Q: The target is Transcription regulator PadR N-terminal domain-containing protein, from Bacillales.

Target sequence: MSIRSQLLKGILDGCVLAVIEKEPVYGYILSKKLQQIGLQEISEGTLYPVLLRLQKNGWIHGEMRPSDSGPSRKYYELTEKGKSALDEITTEWQQIAAPVQLLLKGRSEDA

Starting minibinder: SQLERDIRLFFNLYRQVKRVVREALEKGMSPEDQKRAFKRVIREAYRTADADVVDDIFIFLVNFLQGELPEIGKVQGKAFMEAQAEARRAAQ

A model of the two together, with the target as the first chain:
């Protein structure tokens, strides 16, 4: 696991929930959206285990939808518990992010 | 941690399934043989015979792969329709 992946591990649930909150998505589209914002590490090998955990927590719900040109697709949506969990994750992250940025940014000022 | 183990497990599964898909397309395997091969790889990787678990993983993999390889979505959808048609004929 790369250093970037190790750093992201603590916020994986929040990242996935935030993408799902904007619109219902299925696995491939969710992966592409995460890649578009620069989170490539949350894709092939990581995504299903995270989605499974979010479902087990009751934070997302999956529903099969028909497709015109292939098999039915499992779309994910936030539950009410999931919306609350995302709010809490967002708040906690914002409280952690500021002091972490101060410490890490201060290193570069010594250069 | 349990998440790290699950990530490694699924990543290895995903690579195996991609290889199975490419071989199946190259060999012109029947849709039912392709589905059977997919589910066998899933059962072996997760060490489970629970059909609900295997089917959930199968659906995710097919949905993900059809986005990367649009032809696989057509093949797996066609295999499902053909299996239903065969079951209907056998019941008559």
């Amino acid at each position: 696991m790369s250093i970037r992946s190790q750093l992201l591990k603590g916020i994986l649930d929040g990242c996935v929930l935030a993408v799902i909150e904007k619109e219902p998505v299925y696995g491939y589209i969710l992966s592409k959206k995460l890649q578009q914002i620069g989170l490539q590490e949350i894709s092939e090998g990581t995504l299903y285990p995270v989605l499974l955990r979010l479902q087990k927590n009751g934070w997302i719900h999956g529903e099969m939808r028909p497709s015109d040109s292939g098999p039915s697709r499992k779309y994910y949506e936030l539950t009410e518990k999931g919306k609350s969990a995302l709010d809490e994750i967002t708040t906690e992250w914002q409280q952690i992010a500021a002091p972490v940025q101060l410490l890490l940014k201060g290193r570069s000022e010594d250069a | 941690s349990q998440l790290e183990r699950d990530i490694r497990l699924f990543f290895n599964l995903y690579r195996q399934v991609k290889r199975v898909v490419r071989e199946a397309l190259e060999k012109g395997m029947s849709p039912e043989d392709q589905k059977r091969a997919f589910k066998r790889v899933i059962r072996e990787a997760y060490r489970t015979a629970d059909a609900d678990v295997v089917d959930d993983i199968f659906i995710f993999l097919v949905n993900f792969l059809q986005g990367e390889l649009p032809e696989i979505g057509k093949v797996q959808g066609k295999a499902f329709m053909e299996a239903q048609a065969e079951a209907r004929r056998a019941a008559q």

Every structure and every verdict on binding here is computed rather than measured.

What happens on changing the binder's tyrosine 14 to serine?

A: The change is predicted to be strongly deleterious. In the parent, meaning the best design so far, Tyr14 on helix 1 rests against the target's Glu44. The mutant has no reliable modelled pose, perhaps because serine is too short to maintain that contact.

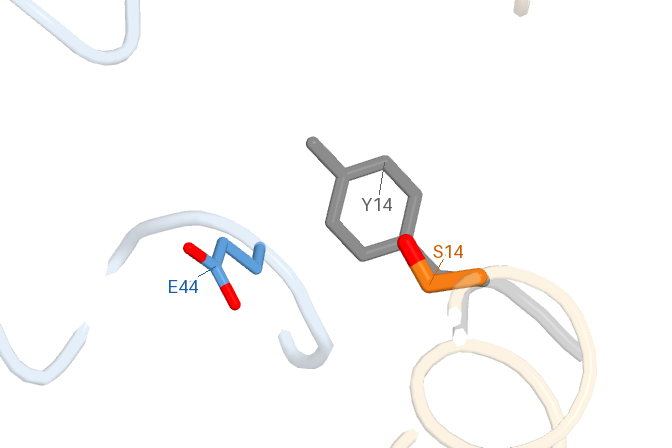
Tyrosine 14 to serine near target Glu44, overlaid on the parent's pose, with the old side chain gray, the new one orange and the target blue. Here and below, any dashes link polar atoms that lie close in one sampled model; only those that persist from model to model count as bonds in the text.

Q: What about the binder's phenylalanine 60 to leucine?

A: It is predicted to be highly deleterious. Phe60, on helix 3, sits against the target's Leu47, Tyr48 and Leu51. Leucine is also hydrophobic, but probably covers this patch less well than a broad ring.

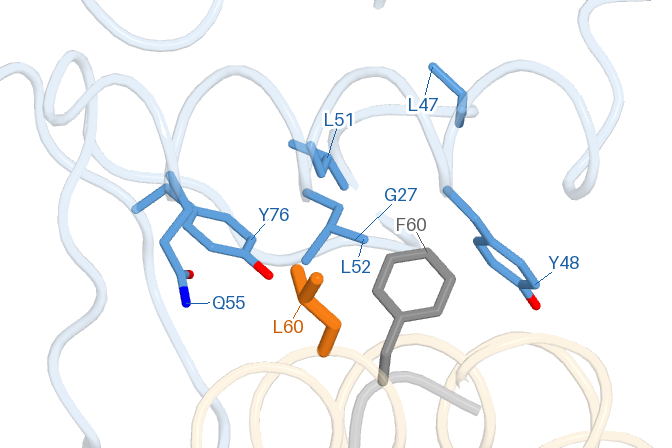
Phenylalanine 60 to leucine, with target Leu47, Tyr48 and Leu51.

Q: And aspartate 6 to phenylalanine in helix 1?

A: A large deleterious effect is predicted. The binder's Asp6 touches the target's Pro49, and the mutant cannot be placed with confidence. A ring might seem a good partner for proline, so that contact alone does not explain the loss.

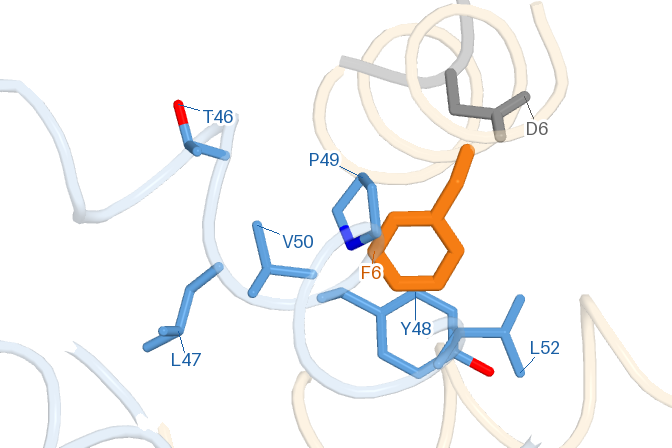
Aspartate 6 to phenylalanine, overlaid near target Tyr48, Pro49 and Val50.

Q: How does the binder's phenylalanine 64 to tyrosine fare?

A: This is predicted to be neutral, so the parent stays. From helix 3, either ring meets the target's Gly27, Tyr28, Ser31 and Glu44. Tyrosine adds a hydrogen bond to Ser31 without evident gain, possibly because its hydroxyl gives up water to make it.

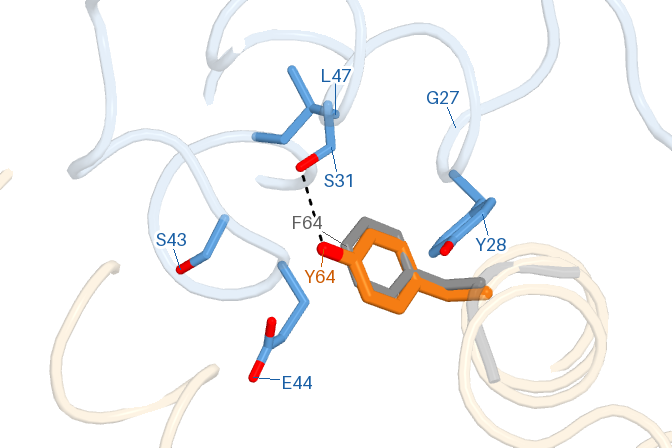
Phenylalanine 64 to tyrosine among target Gly27, Tyr28, Ser31 and Glu44.

Q: What does glutamate 4 to aspartate do in the binder?

A: It is predicted to be severely deleterious. Glu4, on helix 1, forms a salt bridge with the target's Lys9. Aspartate keeps the charge but is one carbon shorter, so reach may matter, though there is no dependable mutant pose to confirm it.

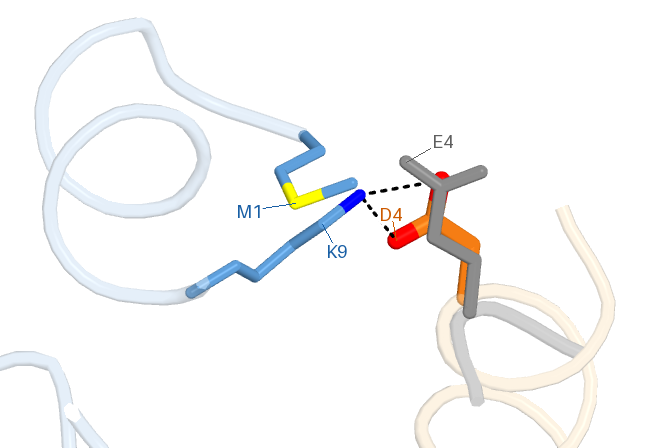
Glutamate 4 to aspartate, with target Met1 and Lys9.

Q: Back at binder position 60, what about phenylalanine 60 to isoleucine?

A: The prediction is strongly deleterious. The ring that meets the target's Leu47, Tyr48 and Leu51 is gone, and no clear arrangement emerges. Together with the leucine mutant, this suggests that the patch needs aromatic size or shape as well as hydrophobicity.

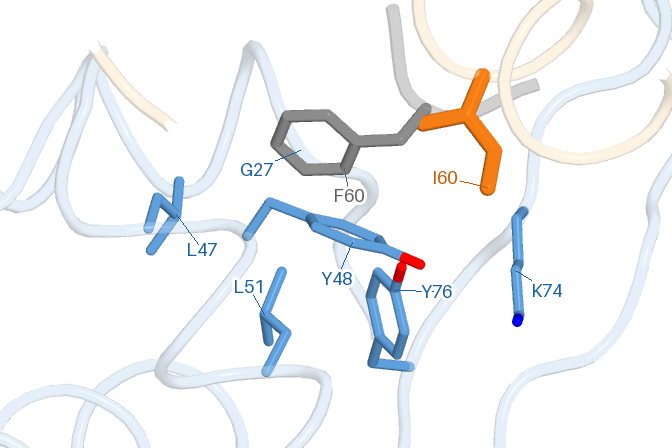
Phenylalanine 60 to isoleucine, overlaid beside target Leu47, Tyr48 and Leu51.

Q: And the binder's isoleucine 7 to valine?

A: That is predicted to be neutral and is not kept. Ile7, on helix 1, touches the target's Thr46 and Pro49, while the smaller valine touches Gly45 and Thr46. The target's Lys9 gains a hydrogen bond from binder Ser1 and contact with Leu3, but loses its packing with Glu4. Binder Leu3 and Phe11 also leave target Arg53 and Gly45, respectively. The gains and losses seem to cancel.

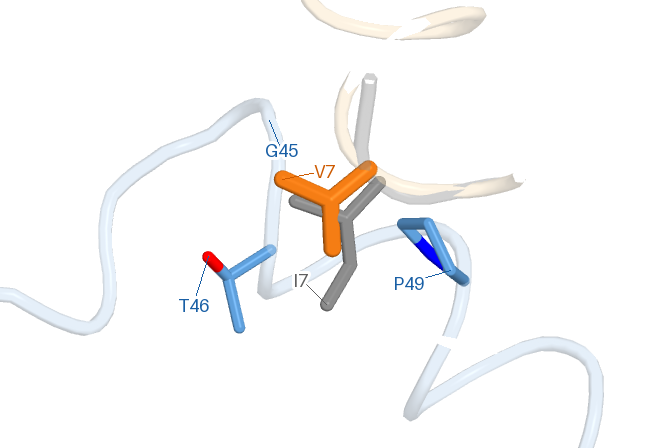
Isoleucine 7 to valine, with target Gly45, Thr46 and Pro49.

Q: What comes of aspartate 6 to tryptophan in the binder?

A: This change is predicted to be highly deleterious, with no trustworthy pose. Both aromatic replacements beside the target's Pro49 fare badly, which could reflect excess bulk, loss of the negative charge, or both.

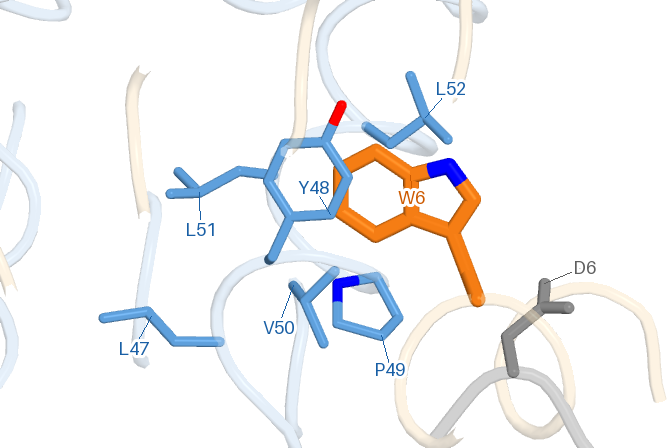
Aspartate 6 to tryptophan, overlaid near target Tyr48, Pro49 and Leu52.

Q: How about glycine 67 to asparagine in helix 3?

A: It is predicted to be deleterious by a wide margin. The backbone of the binder's Gly67 hydrogen-bonds to the target's Tyr28. A short polar amide may sit poorly beside that ring, but the mutant's placement is too uncertain to tell.

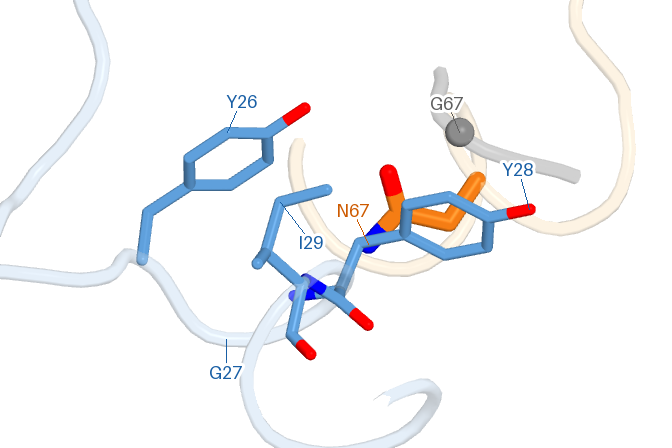
Glycine 67 to asparagine, overlaid near target Tyr26, Gly27 and Tyr28.

Q: And the binder's aspartate 56 to valine?

A: A strongly deleterious result is predicted. Asp56, on helix 3, makes a hydrogen bond to the target's Tyr48 and a salt bridge with its Lys74. A valine side chain can make neither, which plausibly explains why no convincing complex appears.

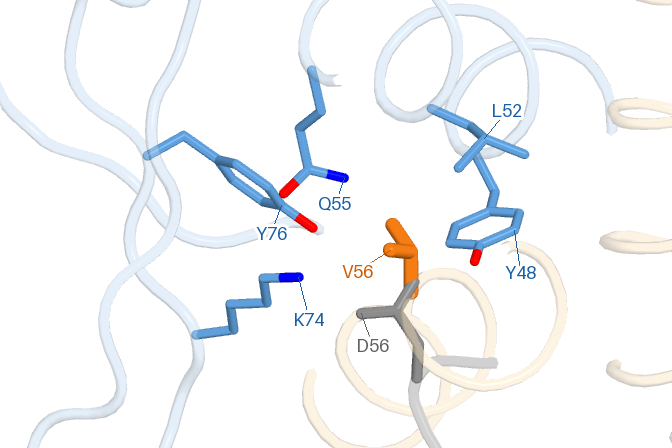
Aspartate 56 to valine, overlaid beside target Tyr48 and Lys74.

Q: What about glutamate 68 to phenylalanine on the same helix?

A: That is predicted to be severely deleterious. The binder's Glu68 lies against the target's Tyr28, close to the like charge of its Glu44. Removing that repulsion might look helpful, yet the mutant has no reliable pose. The contacts leave this unexplained.

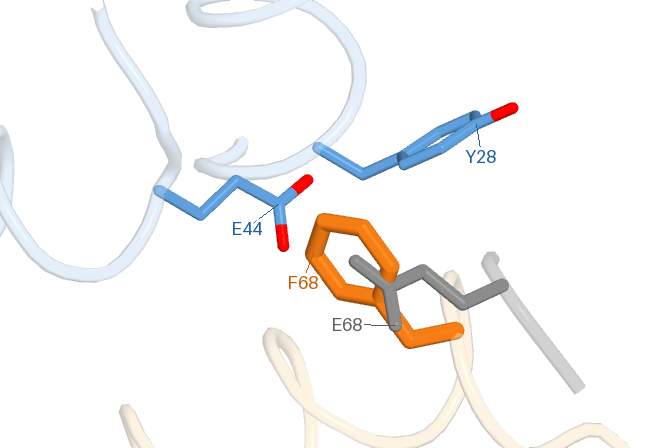
Glutamate 68 to phenylalanine, with target Tyr28 and Glu44.

Q: What if the binder combines isoleucine 7 to glutamate, tyrosine 14 to leucine and proline 31 to aspartate?

A: Together they are predicted to be highly deleterious. In the parent, Ile7 meets target Thr46 and Pro49, Tyr14 meets target Glu44, and Pro31 on helix 2 has no consistent target contact. Putting a charge into a packed site or losing the ring could hurt, but the changes cannot be judged separately.

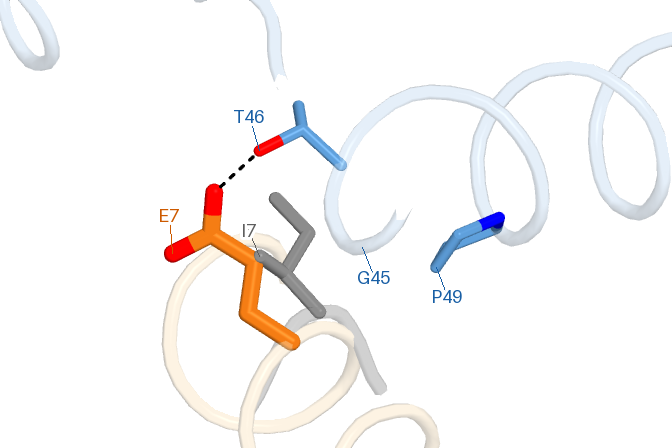
Isoleucine 7 to glutamate, with target Gly45, Thr46 and Pro49.

Q: And isoleucine 7 to glutamate and tyrosine 14 to leucine with valine 17 to isoleucine?

A: This set is predicted to be deleterious, though less severely. The binder's Val17, on helix 1, makes no lasting contact with the target, and the mutant's pose is again uncertain. The shared changes at positions 7 and 14 are the likely cause, although neither is isolated.

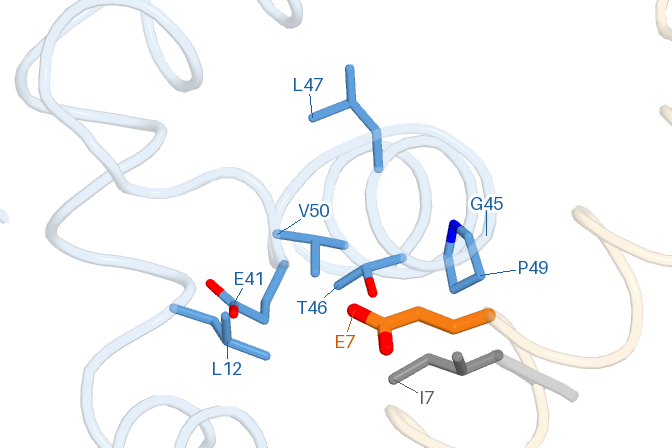
Isoleucine 7 to glutamate, overlaid among target Gly45, Thr46, Pro49 and Val50.

Q: How does the binder's aspartate 56 to asparagine turn out?

A: It is predicted to be strongly deleterious. Asparagine has a similar size and could still hydrogen-bond to the target's Tyr48, but cannot form the salt bridge with its Lys74. Alongside the valine mutant, this points to a need for the charge.

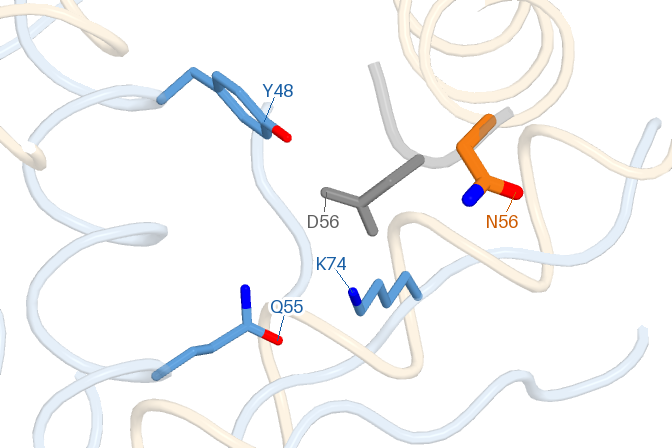
Aspartate 56 to asparagine, overlaid near target Tyr48, Gln55 and Lys74.

Q: What about the binder's phenylalanine 64 to leucine?

A: Leucine is predicted to be deleterious, leaving the pose unresolved. Since tyrosine is tolerated, a flat ring probably spans the target's Gly27, Tyr28, Ser31 and Glu44 better than a branched chain does.

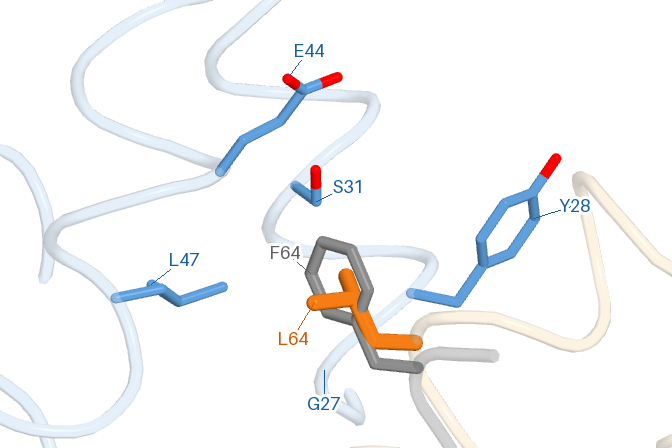
Phenylalanine 64 to leucine among target Gly27, Tyr28, Ser31 and Glu44.

Q: And glutamine 66 to asparagine in the binder's helix 3?

A: The predicted effect is neutral. Both amides touch the target's Pro71, so length seems to matter little here. The starting design remains the parent.

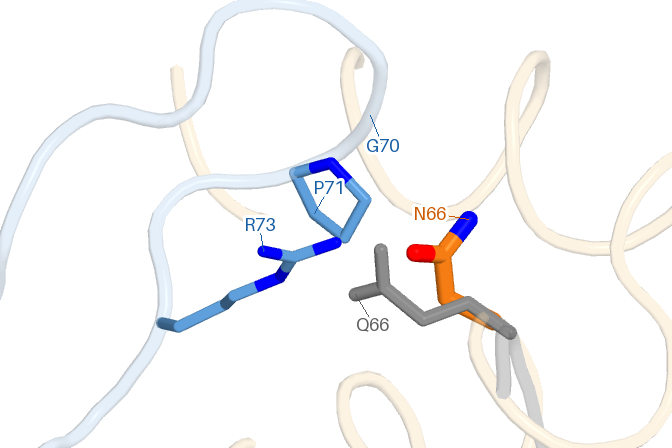
Glutamine 66 to asparagine, with target Gly70, Pro71 and Arg73.

Q: What happens with isoleucine 59 to leucine, phenylalanine 64 to glycine and glycine 67 to methionine, all on that helix?

A: The combination is predicted to be beneficial and becomes the parent. Leu59 keeps the contact with target Met64. Gly64 only grazes target Tyr28 and Glu44, while Met67 lies against Tyr28 in place of the earlier backbone hydrogen bond.

Elsewhere, binder Leu3 reaches target Val50, and target Gly45 gains contact with Tyr14 and a backbone-to-backbone hydrogen bond with Phe11. Binder Phe10 leaves target Glu44, Gln66 leaves target Pro71, and Asn63 loses its bond to the target's Lys74 backbone. Flexible, nonpolar methionine may suit Tyr28 better than asparagine does, but no single change can take the credit.

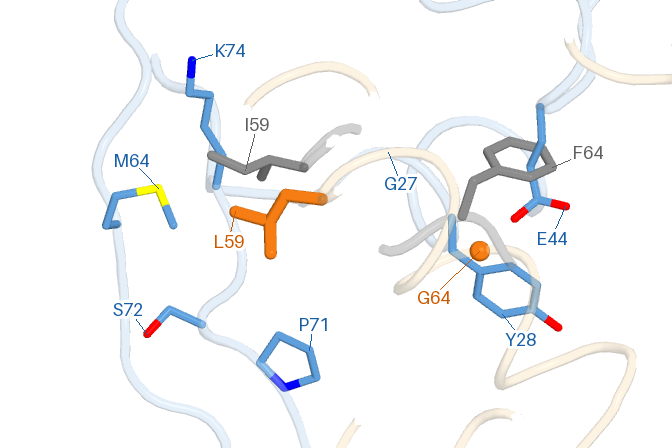
Phenylalanine 64 to glycine and isoleucine 59 to leucine, with target Tyr28, Glu44, Met64 and Pro71.

Q: In this parent, what does glycine 64 to phenylalanine do?

A: It is predicted to be beneficial and is carried forward. The restored ring again covers the target's Gly27, Tyr28, Ser31 and Glu44. Binder Leu3 moves from target Pro49 and Val50 to Leu52 and Lys56, Phe11 gains target Pro49, and Glu4 loses its packing against target Lys9. The previous combination thus appears to have improved despite its glycine.

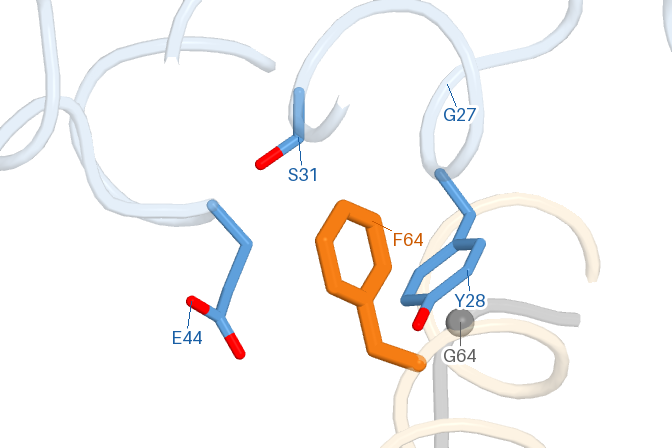
Glycine 64 to phenylalanine, with target Gly27, Tyr28, Ser31 and Glu44.

Q: And the binder's isoleucine 57 to valine?

A: A beneficial effect is predicted, and the change is kept. From helix 3, both side chains rest against the target's Tyr48. Valine, one carbon smaller, may fit more comfortably, but the unchanged contact does not explain the gain.

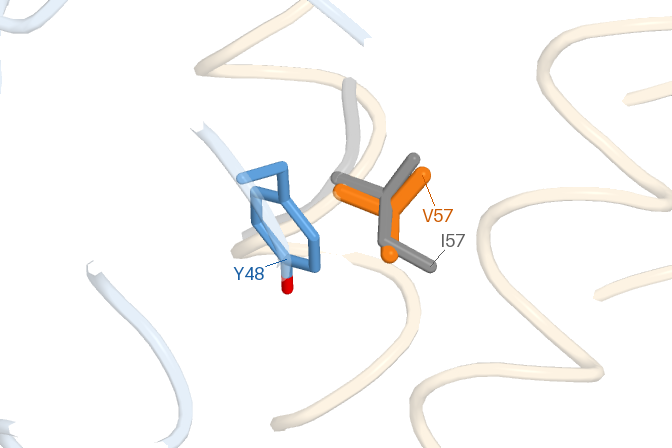
Isoleucine 57 to valine beside target Tyr48.

Q: Which design is best overall?

A: This last mutant, which is predicted to be far better than the start. It carries isoleucine 57 to valine, isoleucine 59 to leucine and glycine 67 to methionine.

Final sequence: SQLERDIRLFFNLYRQVKRVVREALEKGMSPEDQKRAFKRVIREAYRTADADVVDDVFLFLVNFLQMELPEIGKVQGKAFMEAQAEARRAAQ

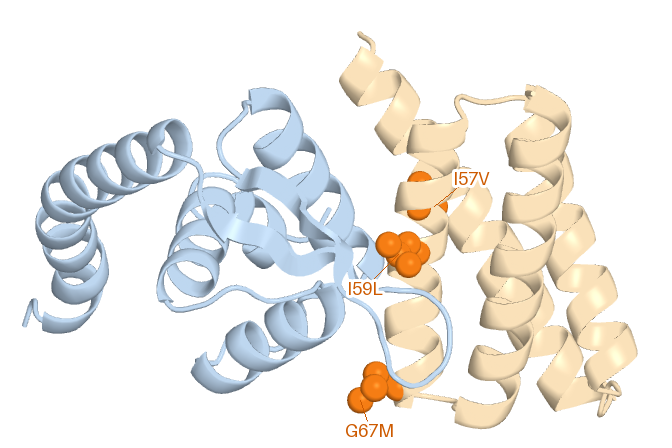
The whole final complex, with the target pale blue, the binder pale orange and the side chains that differ from the start as orange spheres.

Q: What does this target want from a binder?

A: On helix 3, the predictions favor aromatic rings and a well-placed negative charge: Phe60 against target Tyr48 and Leu51, a ring at position 64 across target Gly27, Tyr28, Ser31 and Glu44, and Asp56 paired with target Tyr48 and Lys74. Around these they favor nonpolar side chains: Val57 on target Tyr48 and, judged only together, Leu59 on target Met64 and Met67 on target Tyr28. In the final model, binder Val62, Phe80 and Met81 also gather around target Pro71, though none is varied.

On helix 1, Ile7, Phe10 and Phe11 cover the target's surface around Gly45 and Pro49. The predictions favor keeping Tyr14 and Asp6, which end up with a hydrogen bond to target Glu44 and a salt bridge to target Lys56, respectively.

Judged in the starting design, they disfavor leucine or isoleucine at binder position 60, uncharged residues at 56, large rings at 6, phenylalanine at 68, asparagine at 67, and shortening Glu4 or Tyr14. Even conservative changes can be costly in predicted binding when they remove a ring, a charge or a little reach.